The starting design was an 85-residue minibinder that laid its first strand along its target, a DUF4123 domain-containing protein.

Target: MTMTQPSINAHFEMRRQQITLPTRLFAVVDALLFAEASDAPPLRRSNYSIALFDRTPDASLADHGPWLIDYAIAPGPIRRVLAELAAGPVGMSWLISAYSFERLAAELREHLDVRLPDGRTALFRFYDARIMPDIARVMSDAQRSQFFVATYDWLVEIDGRLTGVHPHA

Starting design: SPPADLLGGAGGFKRPFVTLRVVRRSEAEAATAAATADARAEVRAHLAPDETLDDYEVEVTAEDNPPIPPDQVVLLAVVTRRPRR

This is the structural model for those sequences.
């Protein structure tokens, strides 16, 4: 029997039926890579999209950094580019969450800061979808619980397969 | 080419940034070169008008005793802006 990998829309519908609490689908996208897509519409701050670098030390880079998109209300042209980036090798993650758009943005902003082994603080580029599976593997249980507190699922597409980076265990 | 407003990242990176990779130990040397190249590309995409790549230092190190199989290593890539003179 051949197993068929679900699309993000099919996966979200399945999860919505499994979870009795609010569920909503979001995307974290690298705005620099979003802008490189064919006929990409501009990303603008609105009720469905926000720059995560706003109100952080990296605010001057906000237009070229990570953005949170509320997929449920995002316009069709935005959704098309997200689908294109999701199929590519880099550029975005899918998040399924109980949080409101604003609360999820605030939570993700707190995850932009990490402490290096030498004690310095640094920008943690969790929005680079290429490295998220590796990052999740090296986290302690406490780090995973804290990092993924806001999300039911954190998903990236690897080799045509929708892959959860937040292990259930 | 990217739109002009994307080329005008006004401030450049204000602080260090970090990424990591988990790779096979046999591939660590090539992965270090690739991580360095990726880090430099990220810096280039966000250079302020008065900056060059030479204003930044990339350091790639292996983490001690990672919680992963022993045939693999964790490479930590840290990018730091050099002090201005």

Binder residues P16 and V18 made backbone hydrogen bonds with target L123. On one side of this pairing, binder F13 lay against target L61 and L123, and binder R15 formed salt bridges with target D58 and D113. On the other, binder L20 and V22 met the target helix carrying D134. The structures and effects on binding described here are computed predictions, presumably reasonable but never measured.

The first variant was L20I+T80W. Binder L20 had rested against target D134, I135 and V138, while T80, on the binder's third strand, grazed target R120. The ranking was essentially unchanged, so the start remained the working design. The isoleucine kept only the V138 contact, and the tryptophan still only grazed R120, suggesting that its extra bulk found little use.

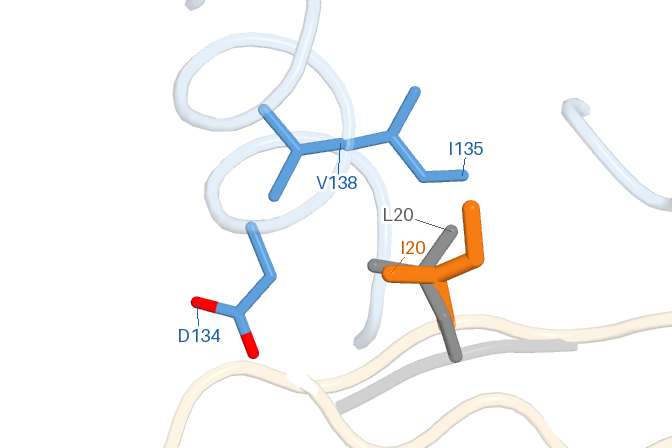
L20I beside target D134, I135 and V138, with the old side chain in gray, the new one in orange and target residues in blue. Throughout, dashed lines are the polar contacts of just the one model drawn; a bond that most other predictions lack is treated as absent in the text.

L6F+E63L changed a loop residue and a second-strand residue, neither in steady contact with the target. It ranked about level with the working design and was set aside. Binder L63 reached target P117, and binder E59 paired with target R120, but binder T19 lost its contacts. The gains and losses may have cancelled.

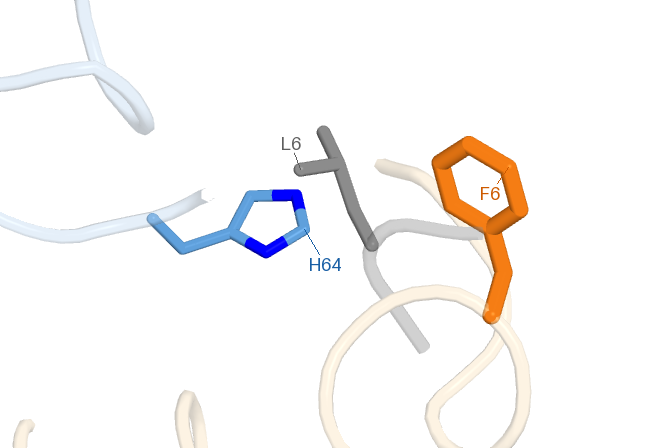
L6F near target H64, with the old binder laid onto the new pose.

In P16V+E63N, the loop proline whose backbone bonded to target L123 was replaced, along with the noncontacting E63. This variant ranked far lower, and the binder could not be placed reliably, leaving no contacts to interpret. Proline restricts the backbone and may have held the loop ready for strand pairing, although its effect was not isolated.

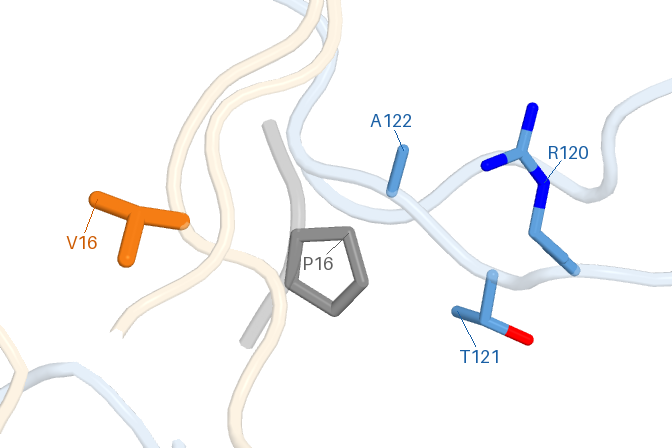
P16V with target R120, T121 and A122.

V18I+E63Q enlarged a first-strand valine that touched target L116 and F124, and again altered the free E63. Predicted binding hardly moved, and neither substitution was kept. The isoleucine retained the backbone bond to target L123 and touched target V114 in place of L116. Because strand pairing uses backbone atoms, it could probably accommodate either of these similar, beta-branched side chains.

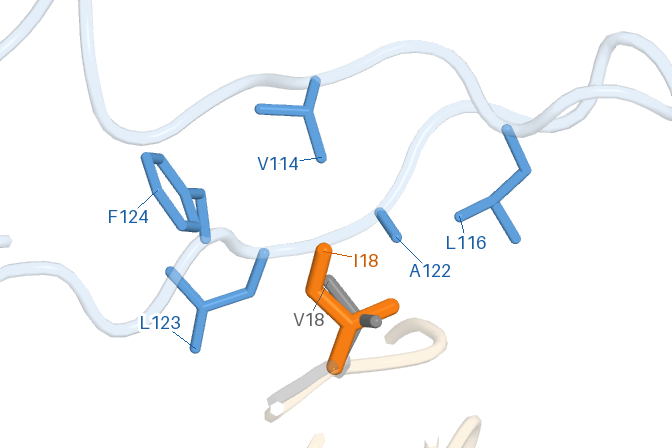
V18I among target V114, L116, A122, L123 and F124.

A28V+P67N altered the binder's first helix and a later loop, at positions with no steady target contact. The pair was predicted to strengthen binding and became the working design. Binder V28 still made no steady contact, but N67 lay against target V138 and hydrogen-bonded to its backbone, as binder N65 now also did. Asparagine can donate hydrogen bonds that proline cannot, a plausible source of the gain, though a contribution from the valine could not be excluded.

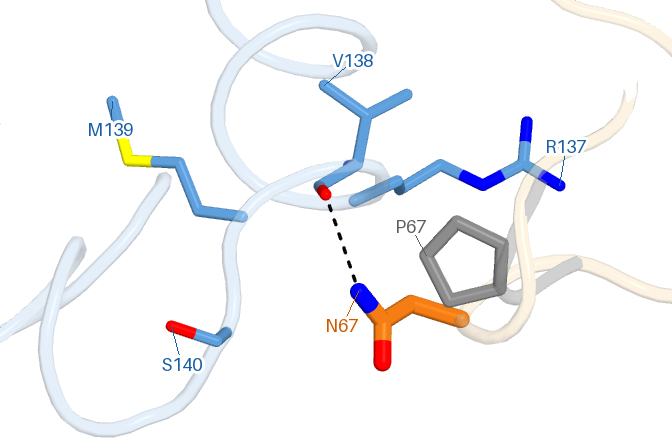
P67N beside target R137, V138, M139 and S140.

On this new background came G8D+F13M, both in the binder's opening loop. G8 had brushed target H64, and F13 had covered target L61 and L123. The variant ranked far lower. The aspartate found no steady partner, while the methionine only skimmed L61. A flexible chain probably could not cover the two leucines as a broad ring did, although replacing glycine may also have strained the loop.

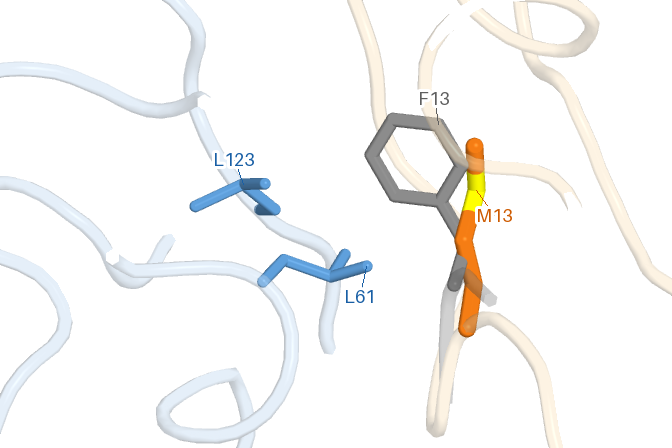
F13M with target L61 and L123.

F13I+N67S replaced the same ring, together with the asparagine bonded to the backbone of target V138. It was predicted to impair binding severely. The isoleucine scarcely reached target L61, and the serine stayed against V138 without the hydrogen bond. Both side chains were smaller than their predecessors, so lost reach at either end of the interface could have contributed.

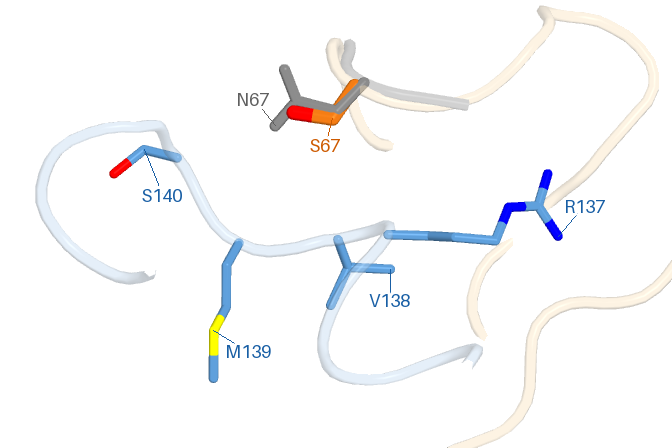
N67S beside target R137, V138, M139 and S140.

R21Y+I68D changed a first-strand arginine that grazed target D134 and a loop isoleucine that leaned on target R137. It ranked lower than the working design. The tyrosine met target I131, but the aspartate made only glancing contact with target R137 and V138, and binder V22 lost its backbone bond to D134. Placing an acid near an arginine had produced no salt bridge, and probably gave up useful nonpolar contact.

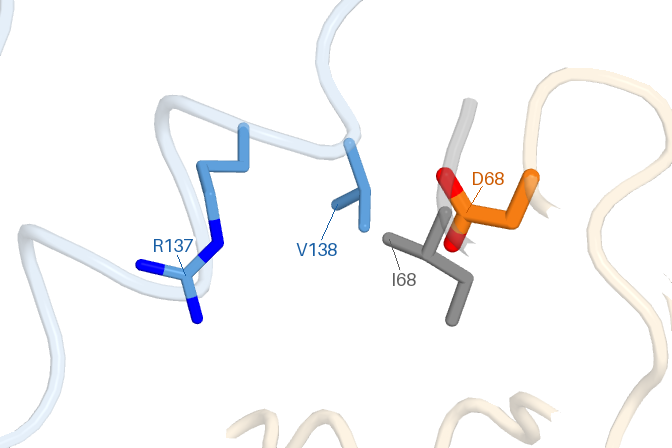
I68D with target R137 and V138.

In R21I+N67T, that lightly engaged arginine was changed along with the asparagine that held target V138. The outcome was roughly a tie, and the working design stood. The isoleucine only brushed the target, while the threonine hydrogen-bonded to the backbone of target R137. A different hydrogen bond to the same stretch of backbone could apparently serve about as well.

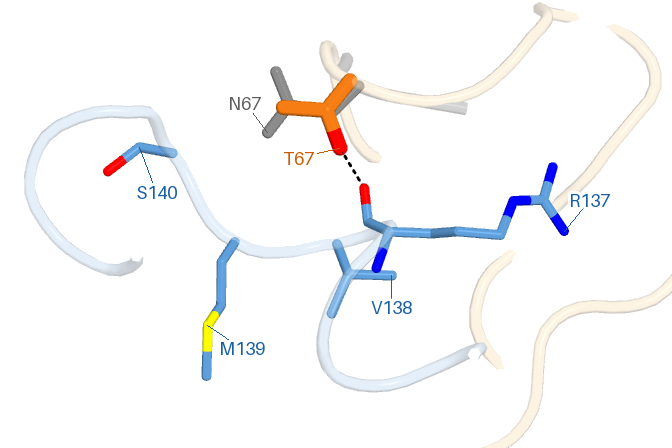
N67T beside target R137, V138, M139 and S140.

F17L+A45L exchanged a first-strand ring lying against target L123 and R125, and a helix alanine just within reach of target L32. Binding was predicted to weaken. Yet binder L17 kept both partners, and binder L45 settled against L32, so the contacts did not explain the loss. Perhaps the flat ring suited the arginine better, or the larger helix residue fitted awkwardly.

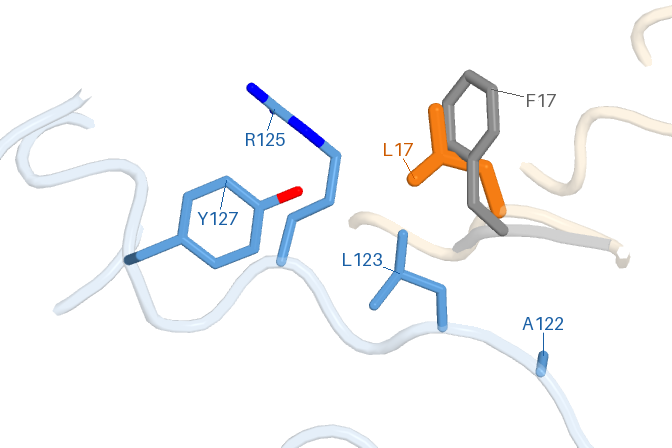
F17L with target A122, L123, R125 and Y127.

D5N+F13M removed a charge from a noncontacting loop position and replaced the ring over target L61 and L123. This variant fell far below the working design in rank. The asparagine made no steady contact, and the methionine again only skimmed L61. Two large losses with different companion substitutions pointed toward F13M as the likely common cause.

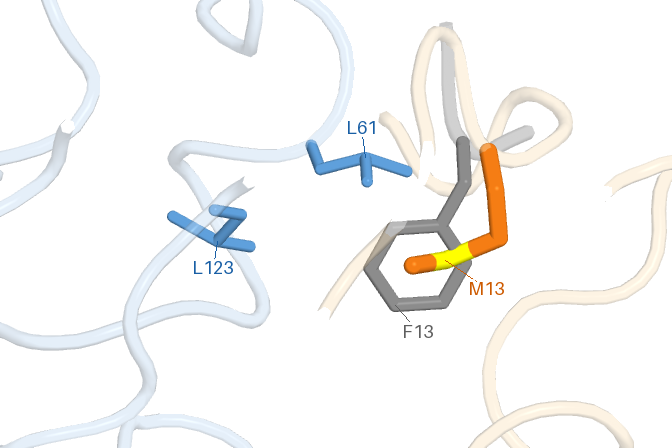
F13M near target L61 and L123.

R15I+A45Q replaced the loop arginine that bridged target D58 and D113 and touched target P57, A122 and L123, plus the alanine near target L32. The prediction was for much weaker binding. The isoleucine had no steady contact, the glutamine made only light ones, and the binder shifted. Binder K14 took over both salt bridges, while binder F13 left its two leucines. The acidic pair seemed to draw in another positive charge at the expense of the neighboring fit.

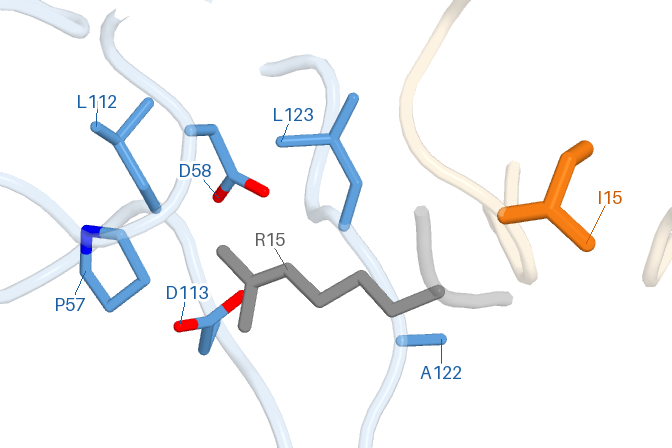
R15I among target P57, D58, D113, A122 and L123.

G11P+A77V changed a loop glycine that grazed target S60 and a third-strand alanine with no steady target contact. It ranked higher and was carried forward as the working design. The proline rested against target S60 and L61, while the valine stayed off the interface. Nearby, binder A10 gained contact with target H64, binder R15 hydrogen-bonded to target T121, and binder P16 met target L116, though binder V18 lost target F124. Proline may have both added surface and steadied the loop, while valine may have supported its strand; their effects were not separated.

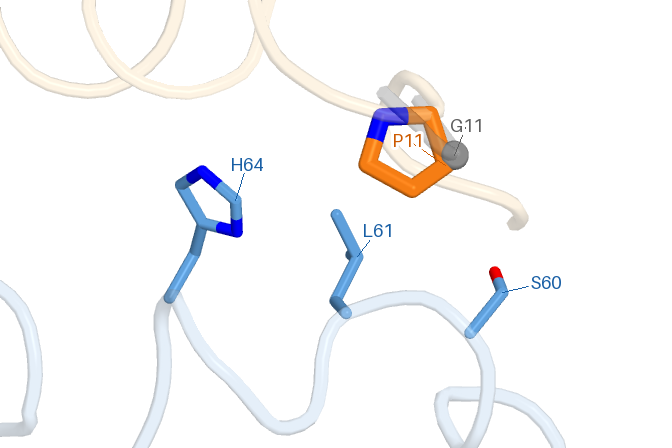
G11P beside target S60, L61 and H64.

Within that loop, A10V+F13L altered the alanine now against target H64 and the ring on target L61 and L123. It was predicted to weaken binding greatly. The valine lost H64, and the leucine made only faint contact with L61. Methionine, isoleucine and leucine had now all failed to reproduce the contacts of binder F13, suggesting that this patch needed the ring's shape as well as its hydrophobicity.

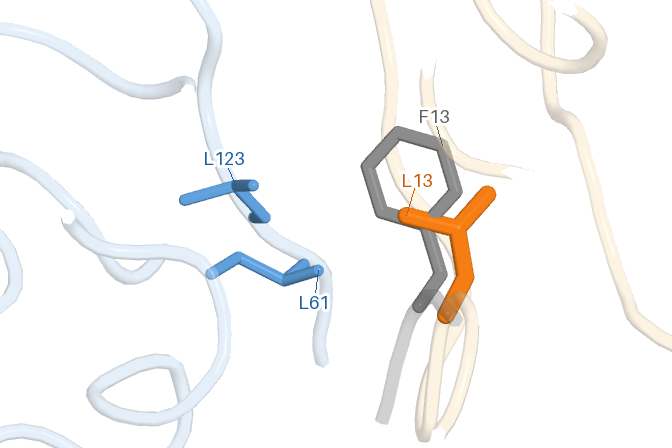
F13L with target L61 and L123.

F17M+L20I changed two first-strand residues, the ring against target L123 and R125 and the leucine against target D134, I135 and V138. It ranked far lower and was dropped. The methionine kept both partners, while the isoleucine lost D134, modest changes for so large a fall. Since L20I had been tolerated in an earlier combination, loss of the ring was the likelier cause, but the backgrounds differed.

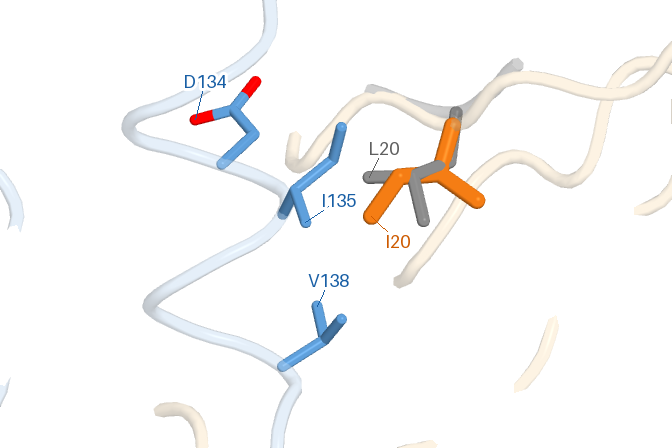
L20I near target D134, I135 and V138.

The best design overall carried G11P+A28V+P67N+A77V. It ranked far higher than the start, and its interface was predicted with confidence.

Final design: SPPADLLGGAPGFKRPFVTLRVVRRSEVEAATAAATADARAEVRAHLAPDETLDDYEVEVTAEDNPNIPPDQVVLLVVVTRRPRR

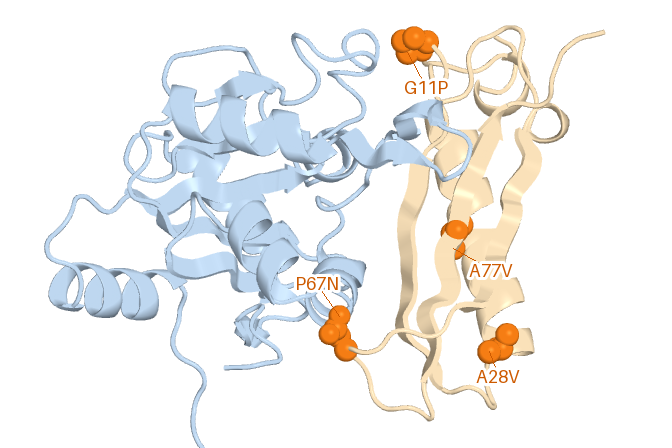
The final complex, with the target in pale blue, the binder in pale orange and the side chains that differ from the start as orange spheres.

The predictions favored a binder that paired its backbone with target L123 and R125 through positions 16 and 18, with proline at 16 and valine or isoleucine at 18. Around that pairing, they favored phenylalanine at binder position 13 over target L61 and L123, arginine at 15 for target D58 and D113, and phenylalanine at 17 against target L123 and R125. A branched nonpolar residue at binder position 20 suited the target helix near V138.

At the edges, the higher-ranked designs gained proline at binder position 11 and a hydrogen-bond donor at 67 able to reach the target backbone, and kept a nonpolar residue at 68. Because substitutions came in pairs, these preferences remained inferences. The changes the predictions most discouraged were trading either phenylalanine for a nonaromatic side chain, removing the charge at binder position 15, and replacing the proline that led into the paired strand.